Designing a minibinder against a DUF4174 domain

A helix-borne histidine sits in the middle of the site on this target, a DUF4174 domain-containing protein from Acetobacteraceae. Around it lie an aspartate, a short strand and a proline-bearing loop.

Target sequence: MALGLMTLMGATQSPSRLVIVVGQPNDPRVIQQHATLDQDAAALRERDVVVRGMTPEAAQHEWPDPGDKPEVIFEVLLIGKDGGVKLRRTTPVASSEITRLIDTMPMRQREMK

Starting binder, 94 residues: GSVPGLRVSAINLPGGPEQMVYISVNGNPSIVPVKEARKALIAFAKKMPKKQKKKAKEFIKELEKLSDKELFEVLSNDRIIDEVLRYYFPDAPQ

Folding the sequences together gives this model.
């Protein structure tokens, strides 16, 4: 199967949940978090999760923290299909914590009907 | 996507300076620009055993046909890249 042909076939388009790993690409916590999520990619994909990285400045612009917070260097966000912030952590997060949280959401429970 | 000894996926990094790729070769993870990911994928393919060398060489040739943008797009779809890796690297454990 040619790589070029697979590119043309593209991905299916569906609403996604987002796990955003905030920080610099060379931050060991960012690398570790991506490694953790990749190990459970199938479970995350089954829940329509897309994993993305983002700089602290860009993430604060898109999902401002409502509190008075000092500089954010590392953060993990879970963004629901409705665009709401469902999780905001400044320490690494296990994939099982993310999947368990998603499984409690009413929209997820309707998806599993 | 992954096969034994290789995990790779694109990271869309809005607000960052370039397209970045998560890649782990034999348990050594890093996040690198797509140009470096290309080199790592080629290096992985070159280490394949004799019975897999034909497909590994085909993989390298196909990678070389893709622009950095096209490669990043393929790596961005985990389901697609998982199927691509399983085709080119059908290793013995499975």
């Amino acid at each position: 199967m040619a790589l070029g042909l697979m590119t043309l076939m593209g991905a299916t388009q569906s609403p996604s949940r987002l796990v955003i790993v905030v920080g610099q690409p060379n931050d060991p916590r960012v690398i570790q978090q991506h490694a953790t999520l990749d190990q459970d990619a199938a479970a995350l994909r089954e829940r329509d999760v897309v994993v993305r990285g983002m700089t602290p400045e860009a993430a604060q612009h898109e999902w401002p923290d409502p509190g008075d917070k000092p500089e954010v260097i590392f953060e993990v966000l879970l963004i629901g299909k409705d665009g709401g912030v469902k999780l905001r952590r400044t320490t690494p997060v296990a994939s099982s914590e993310i999947t368990r949280l998603i499984d409690t959401m009413p929209m997820r429970q309707r998806e599993m009907k | 996507g992954s096969v034994p000894g290789l995990r790779v996926s694109a990271i869309n990094l809005p607000g960052g300076p370039e397209q970045m790729v998560y890649i782990s070769v034999n348990g050594n993870p890093s996040i690198v620009p797509v140009k470096e990911a290309r080199k790592a994928l080629i290096a992985f393919a070159k280490k394949m055993p004799k019975k897999q060398k034909k497909k590994a060489k085909e993989f390298i040739k196909e990678l070389e046909k893709l622009s950095d943008k096209e490669l990043f797009e393929v790596l961005s779809n985990d389901r697609i890249i998982d199927e691509v890796l399983r085709y080119y690297f059908p290793d013995a454990p499975q």

The binder's I11, Y22 and I31 surround that histidine, the target's H34, while binder residues 12 to 14 follow the target strand R52–M54. Structures and outcomes alike are computed, so each effect on binding is a prediction, not a measurement. Every mutant is built on the current lead, initially the starting binder, and compared with it. Replacements always refer to the binder.

1. L13I/Y22N/Y88L is predicted to impair binding severely. In the lead, L13 rests on the target's G53 and M54, Y22 covers its H34, A35 and D38, and Y88 hydrogen-bonds to its M1 backbone. The mutant cannot be placed reliably, and blame cannot be divided among the three replacements.

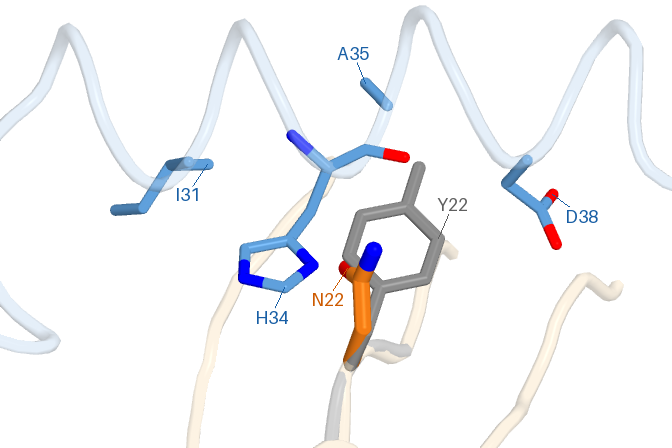
Y22N overlaid on the lead's pose near target H34, A35 and D38, with the old side chain gray, the new one orange and target residues blue. Dashes in these pictures mark polar contacts in a single prediction; a bond that most other predictions lack is treated as absent in the text.

2. L13Y brings a large predicted gain. This loop residue keeps the target's G53 and M54, reaches its P25 and hydrogen-bonds to its G23 backbone. The larger ring probably helps by bridging the target's strand and loop. Binder P17 also meets P25, while contacts with target T7 and G10 fade. This mutant becomes the current lead.

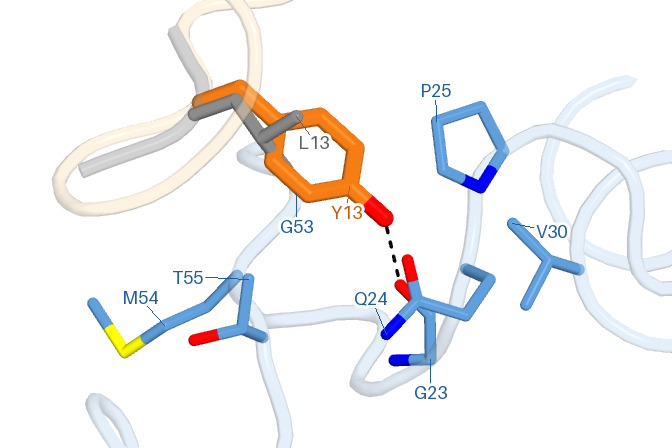
L13Y among target G23, P25, G53 and M54.

3. N12E/E73Y/Y88M leaves predicted binding about level, so the lead stays. E12 keeps asparagine's contact with target R52 and backbone hydrogen bond to G53, and adds a salt bridge to R52, with no net benefit. Positions 73 and 88 make no lasting contact in either design.

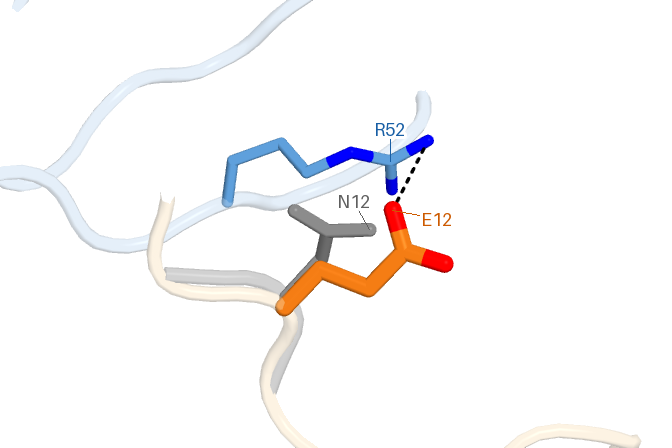
N12E beside target R52.

4. L63M makes no appreciable difference to predicted binding. This helix position touched target L3 at the start, but neither the lead's leucine nor the methionine holds a contact.

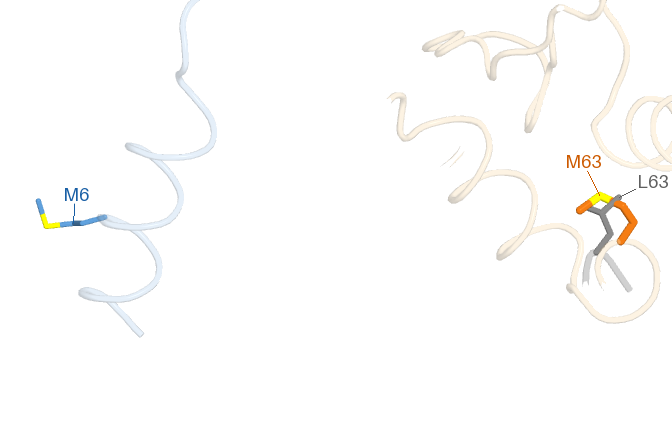
L63M with target M6.

5. With Y13Q/Y22R/S30R, the predicted loss is large, and no dependable pose emerges. Two interface rings give way to flexible polar chains, and S30, which only grazed target I31, becomes bulky and charged. Losing the rings is a plausible cause, though untested separately here.

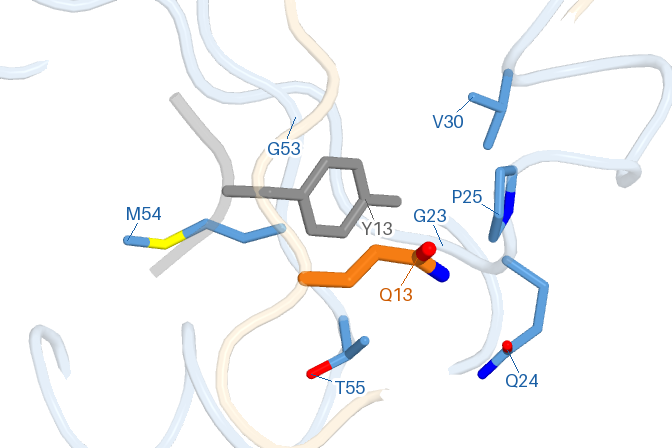
Y13Q among target G23, P25, G53 and M54.

6. N12H/M20G/D78E is predicted to diminish binding sharply. H12 preserves the contacts with target R52 and G53, but G20 gives up methionine's contact with P25, and E78 loses aspartate's salt bridge to R45. Binder P17 also leaves P25, and Y13 loses its hydrogen bond. Uncovering the proline may matter, but no replacement is isolated.

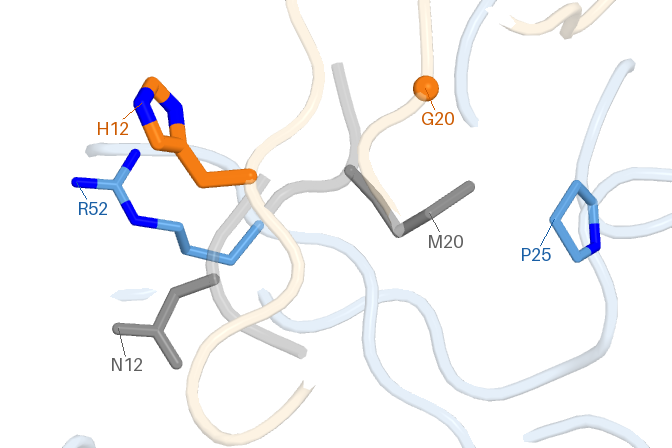
N12H and M20G with target R52 and P25.

7. P14I/S30Y/I80N is predicted to be roughly neutral and is not kept. I14 retains target M54 and adds R52 and a backbone hydrogen bond to G53. Against that, N80 lets go of target M6 and binder Y13 loses its bond to G23. Y30, like serine, only brushes target I31. The changes may offset one another.

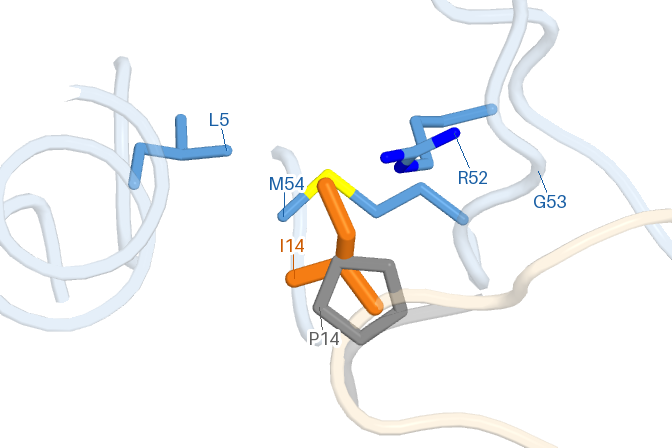
P14I beside target R52, G53 and M54.

8. Y88F has essentially no predicted effect. In the current lead this helix residue has no stable partner on the target, so removing its hydroxyl breaks no interface bond.

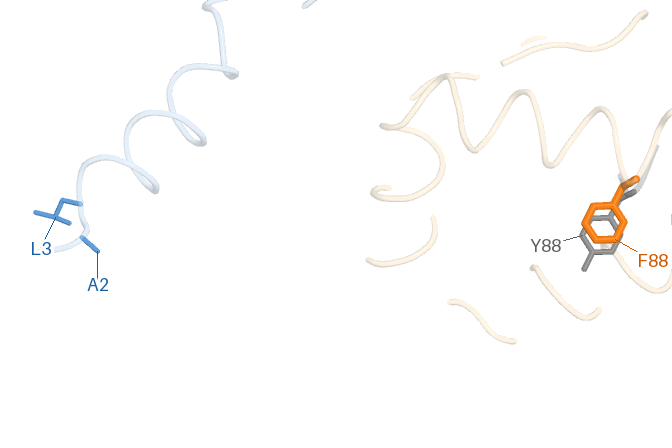
Y88F with target A2 and L3.

9. M20I/P29F/I31V gives a large predicted loss, with no trustworthy pose. In the lead, M20 touches target P25, P29 touches target I31, and the binder's I31 nestles among target P25, V30, I31 and H34. All three replacements are nonpolar, so shape is the likely problem, though at which position is unclear.

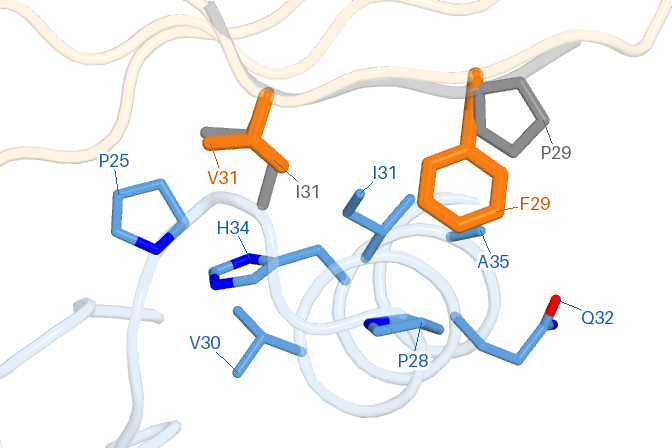
I31V and P29F overlaid on the lead's pose near target P25, V30, I31 and H34.

10. Predicted binding holds steady with E83D. The helix side chain shortens but keeps its charge, and neither version engages the target consistently.

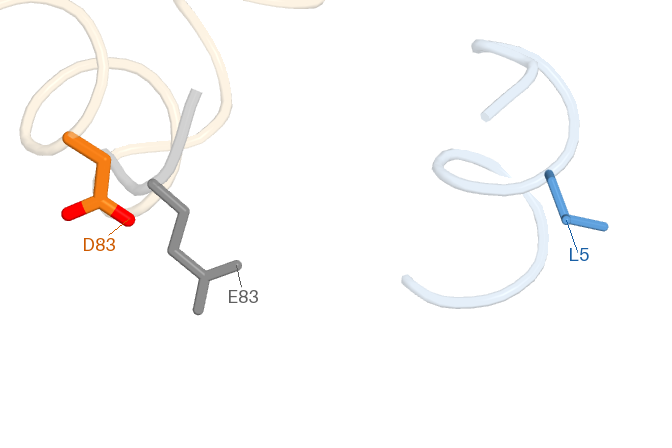
E83D with target L5.

11. S9D is predicted to impair binding greatly. The strand serine only skims target D38, and the aspartate makes no lasting contact. Repulsion between neighbouring carboxylates is a reasonable inference, possibly disturbing the salt bridge from binder R7 to D38. Even a marginal contact can mark a sensitive position.

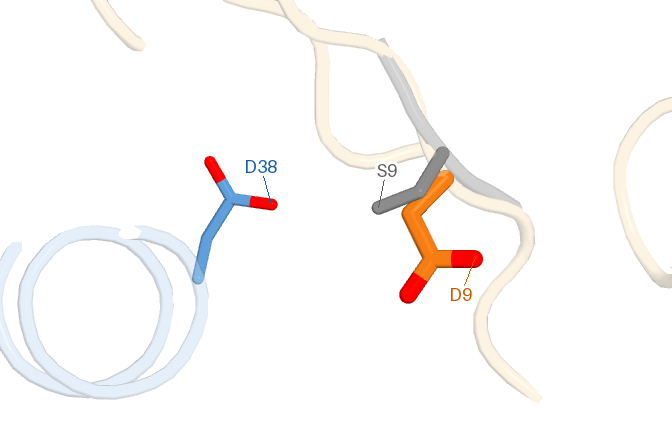
S9D beside target D38.

12. E62Q leaves predicted binding much the same. The helix glutamate touches target L3 and the neutral glutamine does not, which suggests that this contact contributes little.

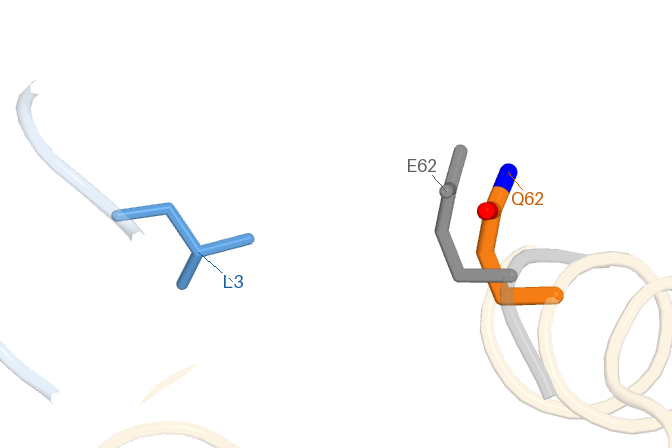
E62Q with target L3.

13. For I31A/E73I/I80V, predicted binding falls steeply and the pose becomes uncertain. Alanine is too short to fill isoleucine's place among target P25, V30, I31 and H34. That is the leading suspect, since E73 has no stable contact and I80's contact with target M6 vanished in mutant 7 without net cost, but it remains an inference.

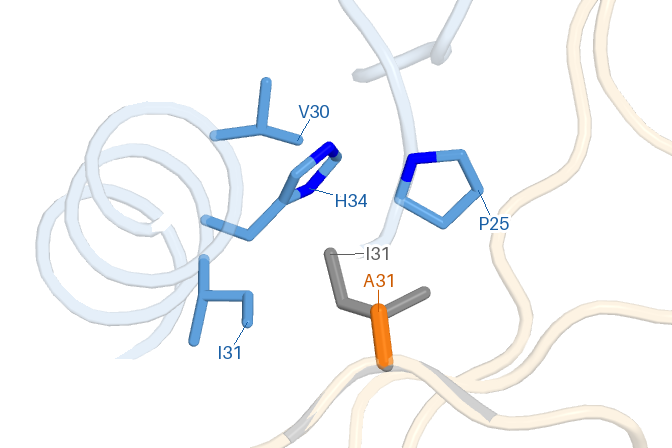
I31A overlaid on the lead's pose among target P25, V30, I31 and H34.

14. P17L yields neither a predicted gain nor a loss, and the lead stands. The loop leucine keeps target P25 and adds T55, while binder Y13 loses its hydrogen bond to G23. As in mutant 7, that bond seems expendable when other contacts form.

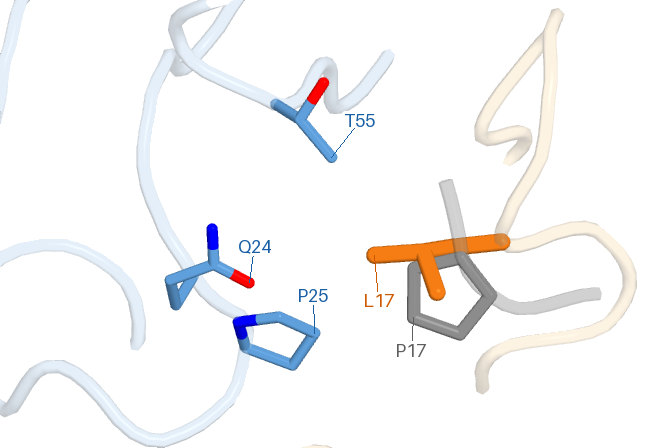
P17L near target Q24, P25 and T55.

15. Y22I is predicted to diminish binding. Isoleucine on this strand still meets target H34 and A35 but no longer reaches D38. Binder P29 picks up A35, and P14 shifts from M54 to R52. A flat ring probably covers this helix face better than a short, branched chain.

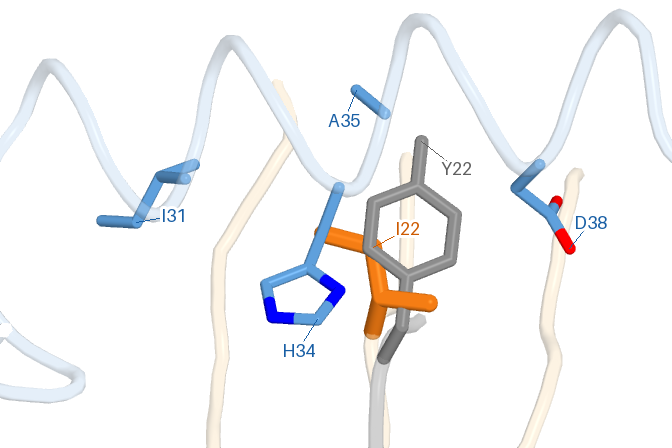
Y22I facing target H34, A35 and D38.

16. S30D/I31P/L63F produces a large predicted loss, leaving no credible pose. Proline removes the binder's isoleucine from its nonpolar cluster and takes a backbone NH out of a strand. Aspartate adds charge near target I31, while position 63 had no lasting contact. The strand replacements seem the likelier causes, but neither is tested alone.

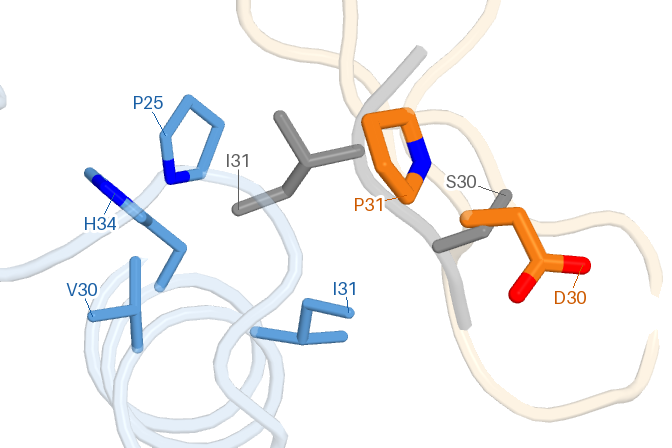
I31P and S30D near target P25, V30, I31 and H34.

17. R7L is predicted to impair binding drastically, and the complex cannot be modelled with confidence. The strand arginine forms a salt bridge with target D38, hydrogen-bonds to its backbone and leans on Q39. Leucine's side chain offers neither charge nor hydrogen bonds, so this polar anchor appears important.

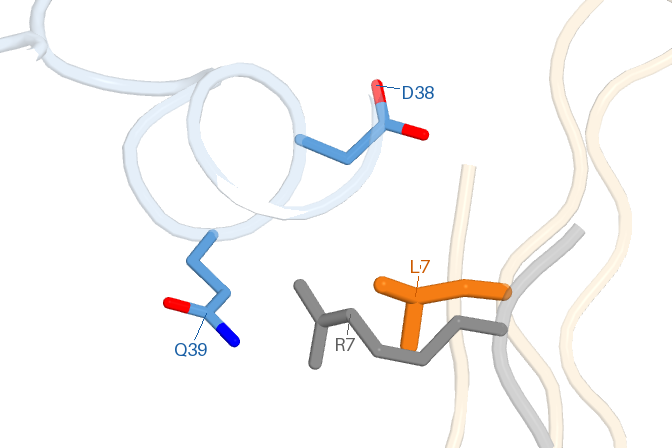
R7L beside target D38 and Q39.

18. G16L/Y22F/A40V is predicted to boost binding and becomes the current lead. Where glycine scarcely reached target T55, L16 lies against both T55 and P25, although binder P17 leaves P25. F22 keeps tyrosine's contacts with H34, A35 and D38, and position 40 stays off the interface. Binder Y13 gains T55, P14 forms a backbone hydrogen bond with it, and P29 gains A35. Fuller loop packing may explain the gain, but credit belongs to the set.

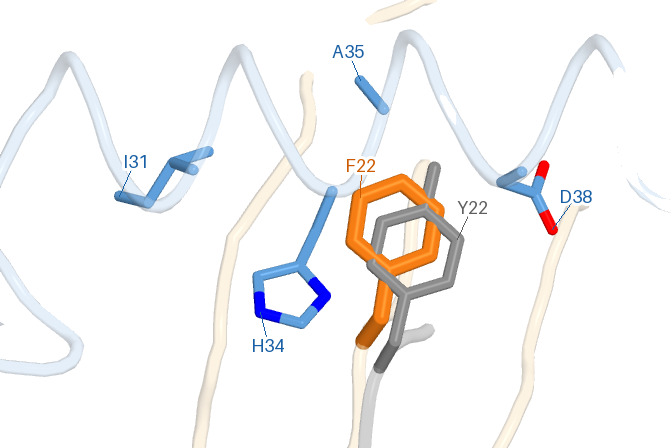
Y22F facing target H34, A35 and D38.

The best design overall is mutant 18, which carries L13Y/G16L/Y22F/A40V. Its interface is confidently modelled, and its predicted binding is far better than the starting binder's.

Final binder: GSVPGLRVSAINYPGLPEQMVFISVNGNPSIVPVKEARKVLIAFAKKMPKKQKKKAKEFIKELEKLSDKELFEVLSNDRIIDEVLRYYFPDAPQ

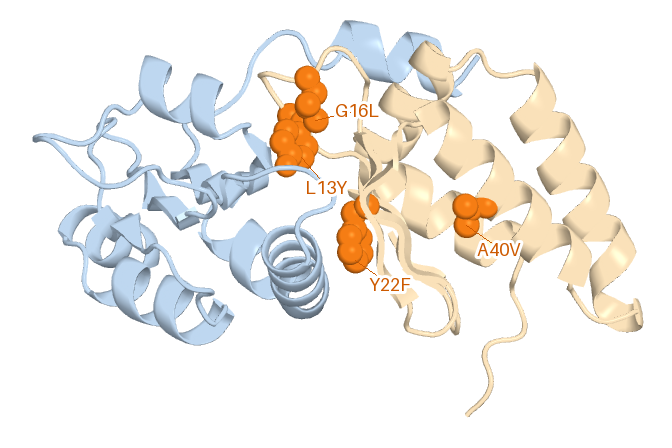
The final complex, with the target pale blue, the binder pale orange and side chains that differ from the start as orange spheres.

What does this target want? Along its helix, the predictions favor arginine at binder position 7 to pair with target D38, and an aromatic ring at 22 across H34, A35 and D38, with no apparent need for a hydroxyl. They also favor keeping isoleucine at 31, although every replacement there came with others.

At the target's strand and loop, the predictions favor tyrosine at binder position 13, spanning P25, G53 and M54. Leucine at 16 and methionine at 20 add nonpolar cover for P25, and D78 pairs with target R45 elsewhere, but these three are supported only by combined mutants. Binder positions 12 and 14 hydrogen-bond to target G53 and T55 through the backbone and seem tolerant of other side chains.

The predictions argue against aspartate at binder position 9, losing the arginine at 7 or the ring at 22, and probably against shrinking 20 or 31. Single replacements at helix positions 62, 63, 83 and 88 make little predicted difference.